Edits to a two-helix minibinder on a recombinase catalytic domain

The surface covered by the binder is a largely greasy stretch of helix on the catalytic domain of a resolvase/invertase-type recombinase from Paenibacillus, bordered by loops that carry charged residues. Enzymes of this family cut and rejoin DNA. The binder is an 80-residue minibinder that lays two helices against this surface. All structures and outcomes here are computed, not measured: a change in binding means that a structure prediction model rated the interface of that variant differently.

Target sequence: MVMKFGYVRARTKKEINSFYEQVKPDELFVDLANAFGESEGLQLAKMLKTATANDTIVFRGFSQLADSTEELSKLLSTLLTIDAKLTILDEEDGGLLMNDLSLKVVDYIYRFEAAKEKAVFARETKTGRKAMEYPTNFYDVYKDYASGSIKAAKAIELLGLKNRAKFYELVRMFEA

Starting binder sequence: MNEEEKKKLKKELYKIIPLLIAFILEMYFRKALKKAYNKFFKKGGKYSKKAAYYYAKDYMKSVKRFLKEVKKQVIEELKQ

A model of the two together, with the target as the first chain:
């Protein structure tokens, strides 16, 4: 079966809903981002394992899928291997990157960055941890909570949170 | 590599390099904001937004200078 996959990196419910209404994918993959737009990309990885050349993958832009030149290199390599049809919503010319020359250039830039011992450019990228505010399962648990399938106490337990105040903080942030 | 092949490679590089530079600039801009936040605001800081702005602006000047060098080196290296 030919599938249209949608991937969105978002901080809020409104961003997810807006993407879903614009794209209307057969399956939606969502990673929640920190305040700087970064994510661990677990749902992205899952989508890429599922997709085949017969499918279409829809996303806003490469800047919303990769947080470093290393991540971009891995992403381009993976997408070239899958060879699925890509729809890039917010980067009009993004499809021009889908070739082996682009991968060679990205790999060169990554190695060039690594070879220059400039603390500003290389050190933070290699050693900085992404400070994630949302638990990785927050969106899945939130859906069950919002639908009424589980109550706040169960949601707090599933998220591994210590108190209700933290849970409601996350809900307010997500629903902003 | 002959002159026709060099022309074709140069043409393709001119198409993709600006897109990659735009991605890298956005990536470093987010890092500049993160560094400014950590320096001026993280400890409950209500420090001047002007100081954070000029810190990030100065950081991005260094990034742009670095990327000019990268662009030159990528073009030269990949012509071989």
């Amino acid at each position: 079966m030919v599938m249209k996959f949608g991937y969105v990196r978002a901080r809020t419910k409104k961003e997810i809903n807006s993407f879903y209404e614009q794209v209307k994918p057969d399956e939606l993959f969502v990673d929640l981002a920190n305040a700087f737009g970064e994510s661990e990309g677990l749902q992205l990885a899952k989508m890429l394992k599922t997709a085949t050349a017969n499918d279409t993958i829809v996303f806003r832009g490469f800047s919303q899928l990769a947080d470093s030149t290393e991540e971009l290199s891995k992403l381009l390599s993976t997408l070239l291997t899958i060879d699925a049809k890509l729809t890039i919503l917010d980067e009009e010319d993004g499809g021009l990157l889908m070739n082996d020359l682009s991968l060679k250039v990205v790999d060169y830039i990554y190695r060039f960055e690594a070879a220059k011992e400039k603390a500003v450019f290389a050190r933070e990228t290699k050693t900085g941890r992404k400070a994630m505010e949302y638990p990785t399962n927050f969106y899945d648990v939130y859906k069950d909570y919002a639908s009424g399938s589980i109550k706040a106490a169960k949601a707090i337990e599933l998220l591994g949170l210590k108190n209700r105040a933290k849970f409601y903080e996350l809900v307010r942030m997500f629903e902003a | 590599m002959n002159e026709e092949e060099k022309k074709k490679l140069k043409k393709e590089l001119y198409k993709i390099i600006p897109l990659l530079i735009a991605f890298i600039l956005e990536m470093y801009f987010r890092k500049a904001l993160k560094k400014a936040y950590n320096k001026f605001f993280k400890k409950g800081g209500k420090y001047s937004k002007k100081a954070a702005y000029y810190y990030a602006k100065d950081y991005m000047k260094s990034v742009k200078r670095f990327l000019k060098e990268v662009k030159k080196q990528v073009i030269e290296e990949l012509k071989q």

On the target, Leu97, Leu101, Val105, Ile109 and Phe112 form the apolar core of the site. Phe62, Ala66 and Leu72 extend it on one side and Phe121 on another, while Glu38, Asp67, Glu113, Lys116 and Glu124 supply charge around it. The binder's first helix runs across this site with Leu9, Leu13, Ile16, Leu19, Leu20, Phe23 and Ile24, then reaches the charged loops with Arg30, Lys34 and Lys35. Its second helix adds Val63, Phe66, Val70, Val74 and Leu78. Each trial below was compared with the template, the best design so far, which at first was the starting binder.

Trial 1. The edits were V70E and V74I, both on the binder's second helix. Val70 had packed against the target's Ile109 and Phe112, and Val74 against Val105 and Tyr108. The modelled interaction got weaker, and the template was kept. Glu70 held on to Phe112 but lost Ile109, while Ile74 kept its contacts and added Ile109. A likely reason is that V70E put a charge against an apolar patch, though the pair was not separated.

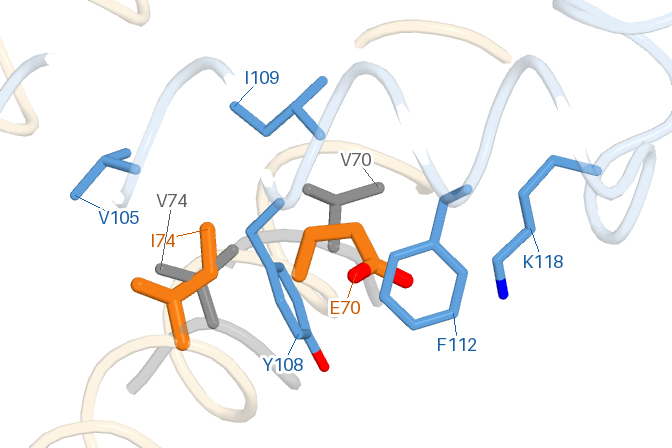
Close-up of V70E and V74I near the target's Val105, Tyr108, Ile109 and Phe112, with old side chains gray, new ones orange and target residues blue. In every panel, a dashed line is a polar contact in that particular model; the text goes by what most predictions agree on, which may be fewer bonds.

Trial 2. L13I changed a first-helix residue that packed on the target's Leu101, and F66Y changed a second-helix residue that packed on Phe112, Glu113, Lys116 and Phe121. With both in place, the modelled interaction became weaker, so the template stood. Ile13 still met Leu101, and Tyr66 kept all its packing while its side chain gained hydrogen bonds to the backbone of Phe112 and Glu113. The direct contacts therefore do not explain the loss; elsewhere, Ile16 lost Val105 and Leu19 lost Leu97.

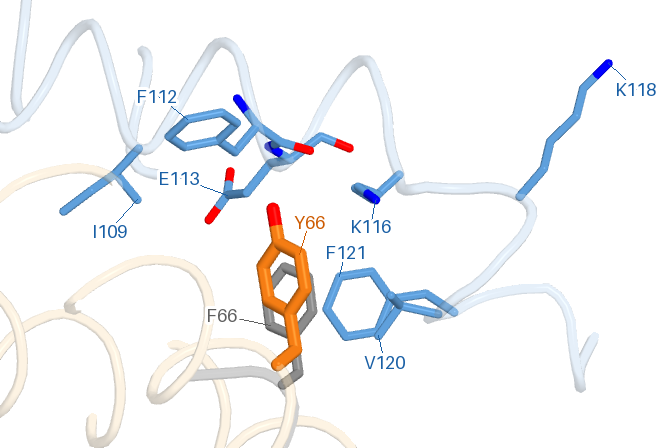
Close-up of F66Y, with the target's Phe112, Glu113, Lys116 and Phe121.

Trial 3. A22K and K42R were placed in the first helix and in the loop after it. Neither Ala22 nor Lys42 had a steady contact with the target. The modelled interaction stayed about as strong, and the template was retained. Lys22 packed on the target's Phe62 and formed a salt bridge with Glu91, whereas Arg42 still touched nothing steadily. The new charge pair may have been offset by losses nearby, where the binder's Phe23 let go of Ser63 and Ser68.

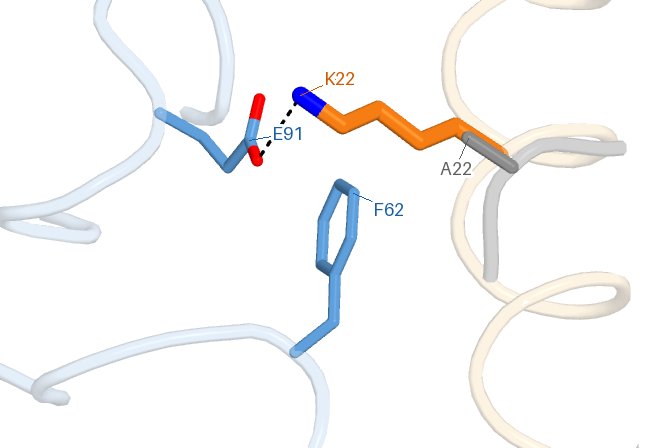
Close-up of A22K, with the target's Phe62 and Glu91.

Trial 4. K35R replaced a lysine that was salt-bridged to the target's Glu124, and Q73K replaced a glutamine that packed on Tyr108 and Phe112. The modelled interaction was essentially unchanged, and the template carried on. Arg35 kept the salt bridge and its side chain added a hydrogen bond to the backbone of Glu124. Lys73 kept Tyr108 but not Phe112. Arginine and lysine carry the same positive charge, which probably explains why this edge tolerated the swap.

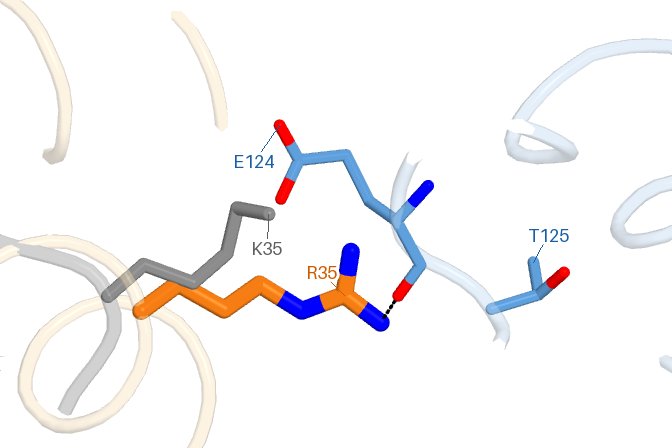
Close-up of K35R, with the target's Glu124 and Thr125.

Trial 5. S62E and V70Y both fell on the second helix. Ser62 had only brushed the target's Phe121, and Val70 had packed on Ile109 and Phe112. The outcome was a weaker modelled interaction, and the template did not change. Glu62 made no steady contact, while Tyr70 kept both of its predecessor's partners. Tyrosine's extra bulk may have been hard to accommodate, since the binder's Ile16 lost Val105 and its Ile24 lost Thr69, but the two edits were not tested apart.

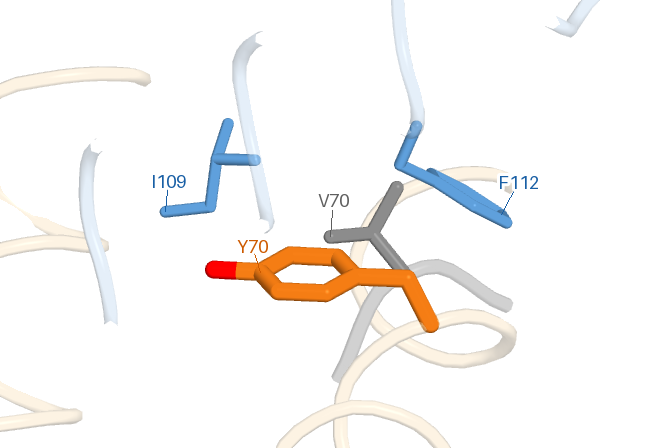
Close-up of V70Y, with the target's Ile109 and Phe112.

Trial 6. L19F and E26M altered the first helix. Leu19 had packed on the target's Asp93, Leu96 and Leu97, and Glu26 had hydrogen-bonded to Ser63. The modelled interaction weakened, leaving the template in place. Phe19 turned to Phe62 and Glu91, keeping Asp93 and Leu96 but losing Leu97. Met26 packed on Phe62 and gave up the hydrogen bond. Methionine cannot replace that polar link, which may be part of the cost; the share due to each edit is unknown.

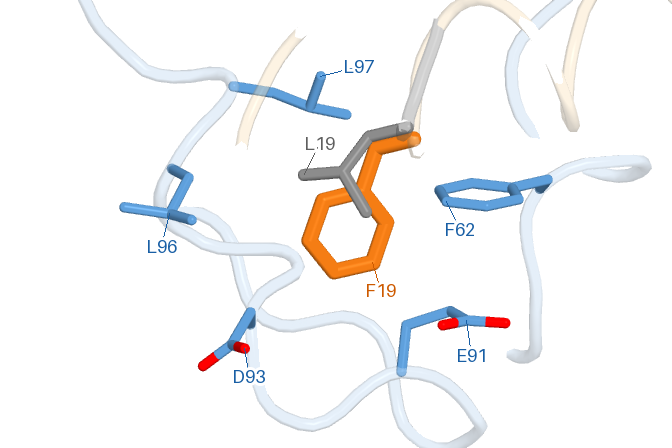
Close-up of L19F, with the target's Phe62, Glu91, Asp93, Leu96 and Leu97.

Trial 7. The edits were K34L, at a lysine that packed on the target's Phe36 and was salt-bridged to Glu38, and F66W, at the phenylalanine on Phe112, Glu113, Lys116 and Phe121. No real change followed in the modelled interaction, and the template was kept. Leu34 lost the salt bridge but packed on Phe36 and Thr127. Trp66 kept only Phe112 and Glu113. Leu34's apolar contacts may have made up for the lost charge pair.

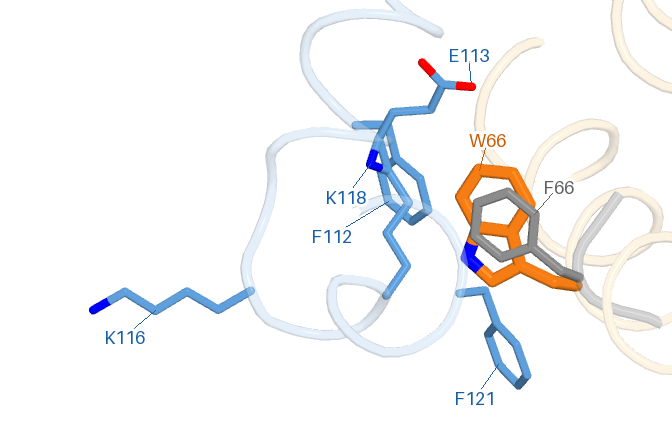
Close-up of F66W, with the target's Phe112, Glu113, Lys116 and Phe121.

Trial 8. I16F enlarged a first-helix residue that packed on the target's Leu97, Leu101, Ser102 and Val105, and V70L enlarged the second-helix residue on Ile109 and Phe112. The modelled interaction became far weaker, and the template remained. The model no longer placed the binder with confidence, so the new contacts cannot be read. Both edits added bulk at the buried core, and crowding is a plausible cause, but either one could be responsible.

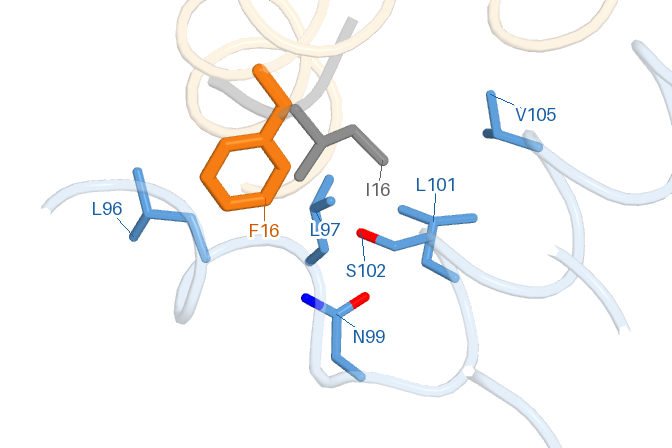
Close-up of I16F, with the target's Leu96, Leu97, Leu101, Ser102 and Val105.

Trial 9. E77D and L78F were neighbouring edits near the end of the second helix. Glu77 had packed on the target's Tyr108, and Leu78 on Val105. This time the modelled interaction got stronger, and the double variant became the new template. Asp77 kept Tyr108 and added a hydrogen bond to it, while Phe78 spread over Leu101, Lys104, Val105 and Tyr108. The larger aromatic side chain probably helped by covering more apolar surface, although E77D may have contributed.

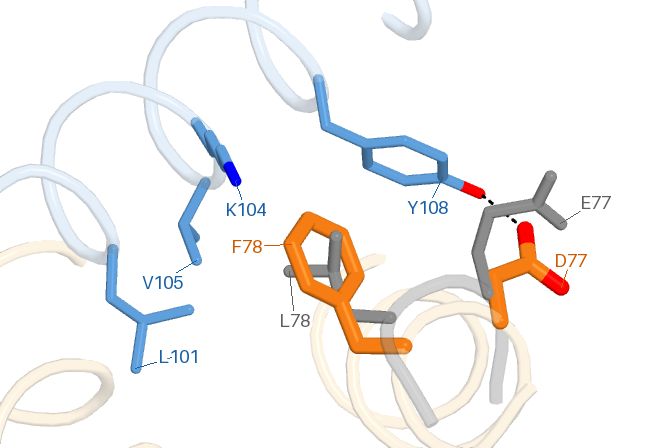
Close-up of E77D and L78F, with the target's Leu101, Lys104, Val105 and Tyr108.

Trial 10. L19P and F66M were made on the new template. Leu19 packed on the target's Asp93, Leu96 and Leu97, and Phe66 on Phe112, Glu113, Val120 and Phe121. The modelled interaction held at about the same level, so the template was not replaced. Pro19 lost Leu96, and Met66 kept only Glu113 and Phe121. Proline usually disturbs a helix, so this tolerance is surprising, and the contacts do not explain it.

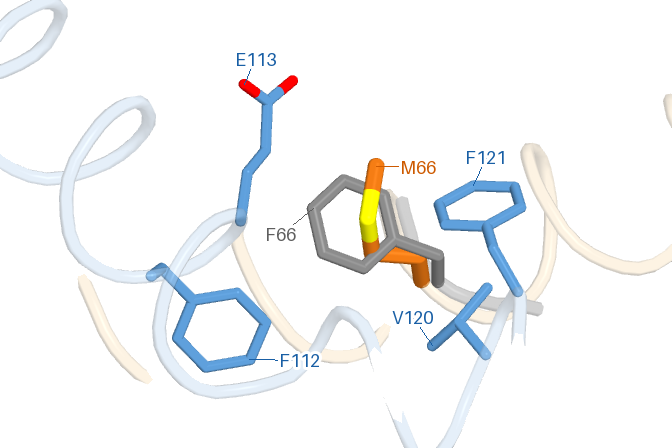
Close-up of F66M, with the target's Phe112, Glu113, Val120 and Phe121.

Trial 11. L20A cut back a first-helix leucine that packed on the target's Leu97, Val105 and Val106. D58A changed a second-helix residue with no steady contact. The modelled interaction was much weaker, and the template was kept. Ala20 only grazed Leu97, Val106 and Ile109, and Ala58 still had no steady contact. Losing leucine's bulk in the apolar core is the likely main cause, though D58A was not tested alone.

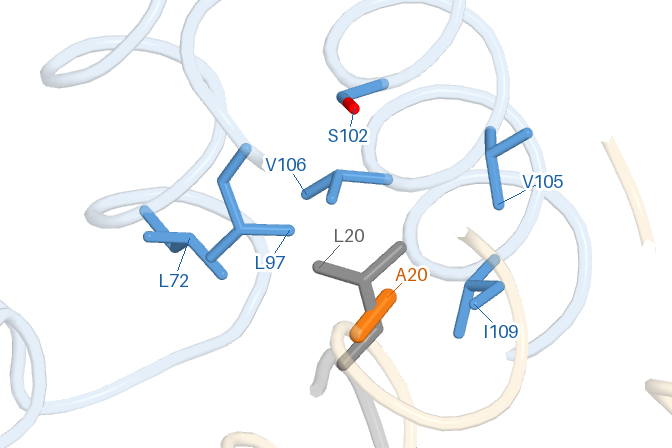
Close-up of L20A, with the target's Leu97, Val105, Val106 and Ile109.

Trial 12. E26N shortened a residue that hydrogen-bonded to and packed on the target's Ser63, while F66Q put a polar side chain where phenylalanine had packed on Phe112, Glu113, Val120 and Phe121. The modelled interaction was nearly level with the template, which was retained. Asn26 moved to Phe62, and Gln66 kept only Phe121. So many lost contacts would suggest a penalty, and the contacts do not settle why none appeared; the binder's Arg30 did gain packing on Ser63.

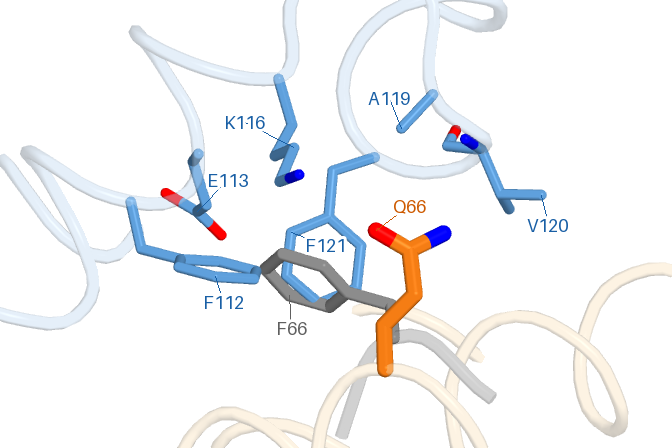
Close-up of F66Q, with the target's Phe112, Glu113, Val120 and Phe121.

Trial 13. L19A trimmed the leucine on the target's Asp93, Leu96 and Leu97, and Y28F removed the hydroxyl from a tyrosine that hydrogen-bonded to Glu113 and packed on it and Phe121. A large weakening of the modelled interaction followed, and the template stood. Ala19 barely met Asp93 and Leu97, and Phe28 barely met Glu113. Phenylalanine cannot make tyrosine's side-chain hydrogen bond, a probable part of the loss, but the edits cannot be separated.

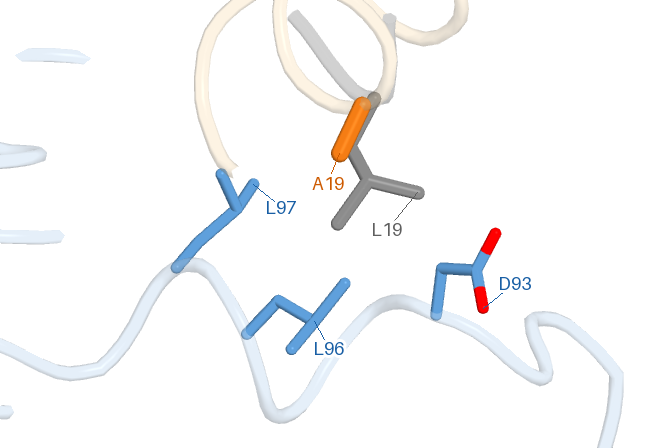
Close-up of L19A, with the target's Asp93, Leu96 and Leu97.

Trial 14. E12D shortened a first-helix residue that only skimmed the target's Leu101, and F78I replaced the phenylalanine packed on Leu101, Lys104, Val105 and Tyr108. The modelled interaction grew weaker, and the template was unchanged. Neither Asp12 nor Ile78 made a steady contact. Isoleucine is smaller and lacks an aromatic ring, so the loss of Phe78's coverage is the likelier reason.

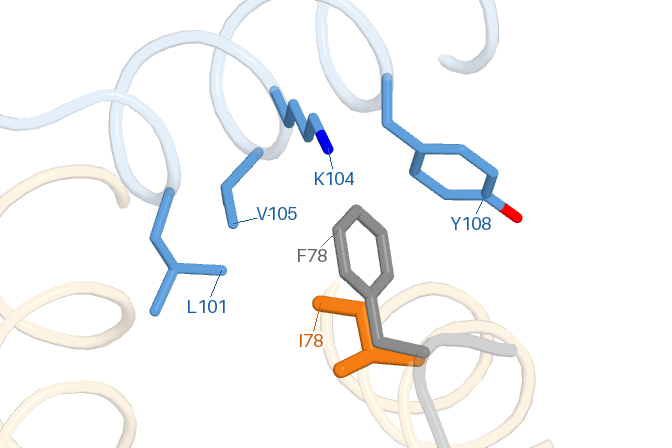
Close-up of F78I, with the target's Leu101, Lys104, Val105 and Tyr108.

Trial 15. L20I reshaped the leucine on the target's Leu97, Val105 and Val106, and Y37L replaced a tyrosine packed on Phe36. Together they gave a weaker modelled interaction, and the template was kept. Ile20 touched the same three residues, while Leu37 barely reached Phe36. Loss of the aromatic contact at Phe36 may have contributed, but an effect of L20I cannot be excluded.

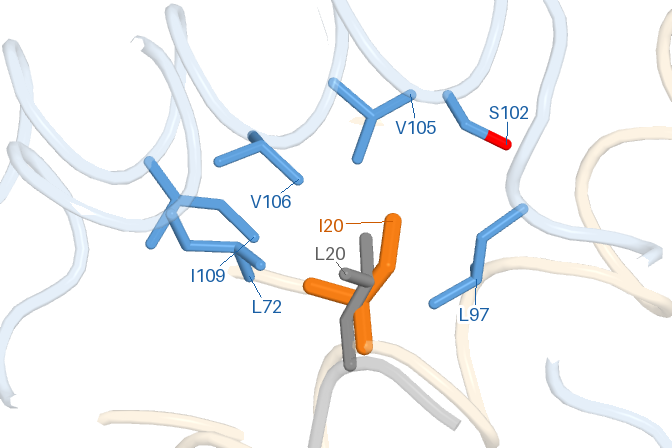
Close-up of L20I, with the target's Leu97, Val105, Val106 and Ile109.

Trial 16. L33N made a first-helix residue polar where leucine had barely touched the target's Phe36, and V74I returned to the second-helix valine on Val105 and Tyr108. The modelled interaction became stronger, and this variant became the template. Asn33 touched Phe36 as lightly as before. Ile74 packed on Tyr108 and Ile109, giving up Val105. Isoleucine's slightly larger apolar side chain may suit this patch, though L33N could also have helped.

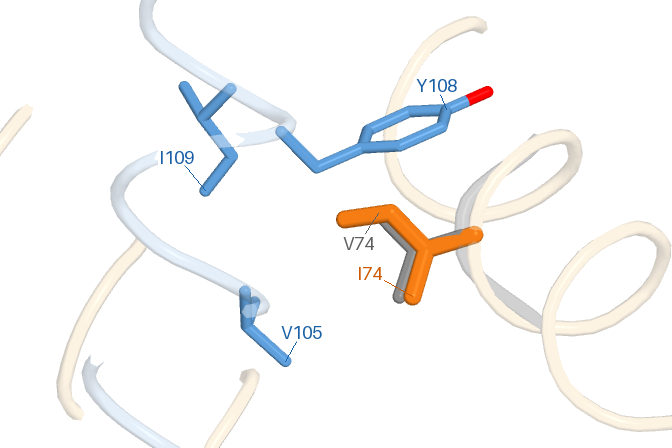
Close-up of V74I, with the target's Val105, Tyr108 and Ile109.

Trial 17. S62Y enlarged a serine that only brushed the target's Val120 and Phe121, and F66M again changed the phenylalanine, now on Phe112, Glu113, Lys116, Val120 and Phe121. The modelled interaction was far weaker, and the template was retained. Tyr62 packed on Phe112 and Lys116, while Met66 shifted to Ile109 and Phe112. F66M had been neutral beside L19P, so the bulky Tyr62 may have displaced its neighbours, but this remains unproven.

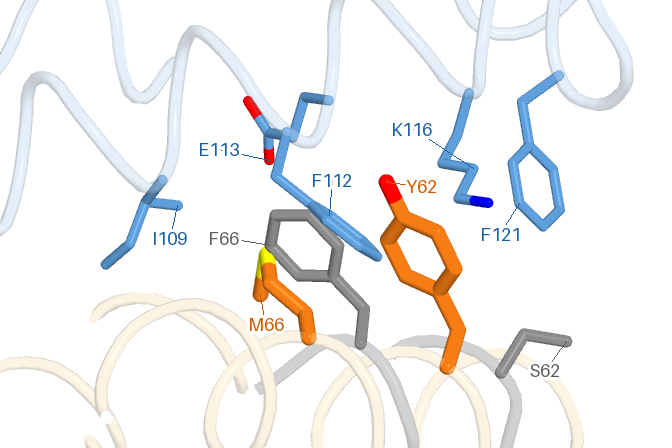
Close-up of S62Y and F66M, with the old binder laid onto the new pose and the target's Ile109, Phe112, Glu113, Lys116 and Phe121.

Trial 18. N38T changed a residue without steady target contact, and F66V shortened the phenylalanine on Phe112, Glu113, Lys116, Val120 and Phe121. The modelled interaction dropped sharply, and the template was kept. Thr38 still made no steady contact; Val66 met only Ile109 and Phe112, and the binder's Val63 lost Phe121. Valine's small size probably left much of this patch uncovered.

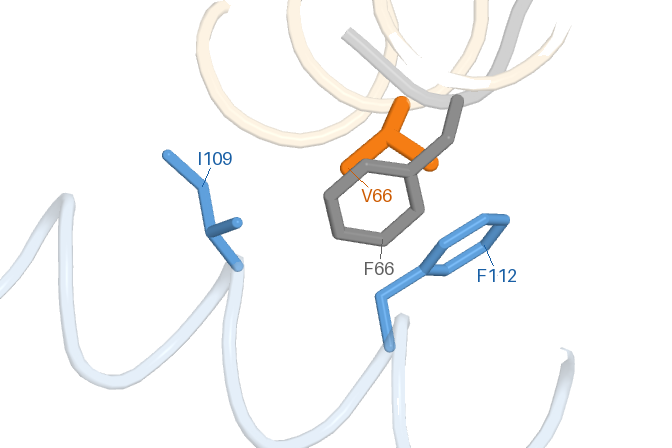
Close-up of F66V, with the old binder laid onto the new pose and the target's Ile109 and Phe112.

The best design overall was the template set in trial 16, which differs from the starting binder by L33N, V74I, E77D and L78F. Its modelled interaction is stronger than the starting binder's, and its predicted interface is confident.

Final binder sequence: MNEEEKKKLKKELYKIIPLLIAFILEMYFRKANKKAYNKFFKKGGKYSKKAAYYYAKDYMKSVKRFLKEVKKQIIEDFKQ

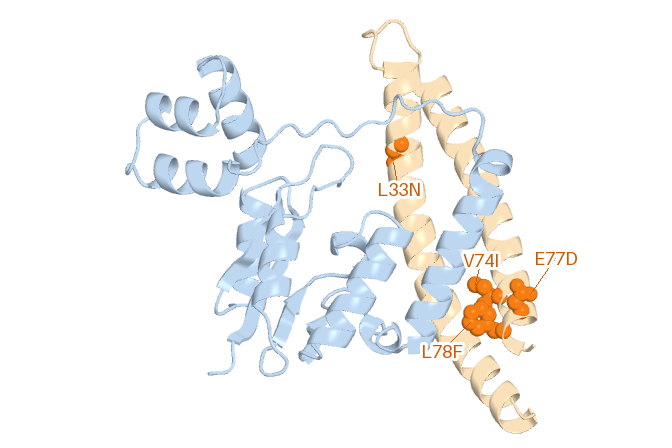
The whole final complex, with the target pale blue, the binder pale orange and the side chains that differ from the start shown as orange spheres.

What this target wants from a binder, as far as the predictions go, is a closely fitted apolar core with polar and charged contacts at its edges. Against the target's Leu97, Leu101, Val105 and Val106, they favor leucine at binder position 20: alanine came with a large loss and isoleucine with a plain one, each alongside another edit. Isoleucine at 16 and valine at 70 also look best left alone. Glutamate, tyrosine and leucine at 70 all came with losses, though never as single edits.

Near the target's Tyr108, phenylalanine at 78 is favored over leucine and isoleucine, with aspartate at 77 as its partner in the gain. Isoleucine at 74 is a reasonable choice, since it was part of one improvement, but it did not rescue V70E. Position 66 is less clear. Phenylalanine was never bettered there, yet tryptophan and glutamine were tolerated, methionine gave mixed results, and valine accompanied a large loss. Position 19 is similar: leucine is the safe choice, proline was tolerated, and phenylalanine and alanine came with losses.

At the edges, a positive charge at 35 suits the target's Glu124, and tyrosine at 28 is worth keeping for Glu113. Lysine at 34 pairs with Glu38 but was not essential. The predictions advise against adding bulk or charge to the core, or trimming its large apolar side chains, without a compensating contact. A new contact alone is no guarantee of a gain.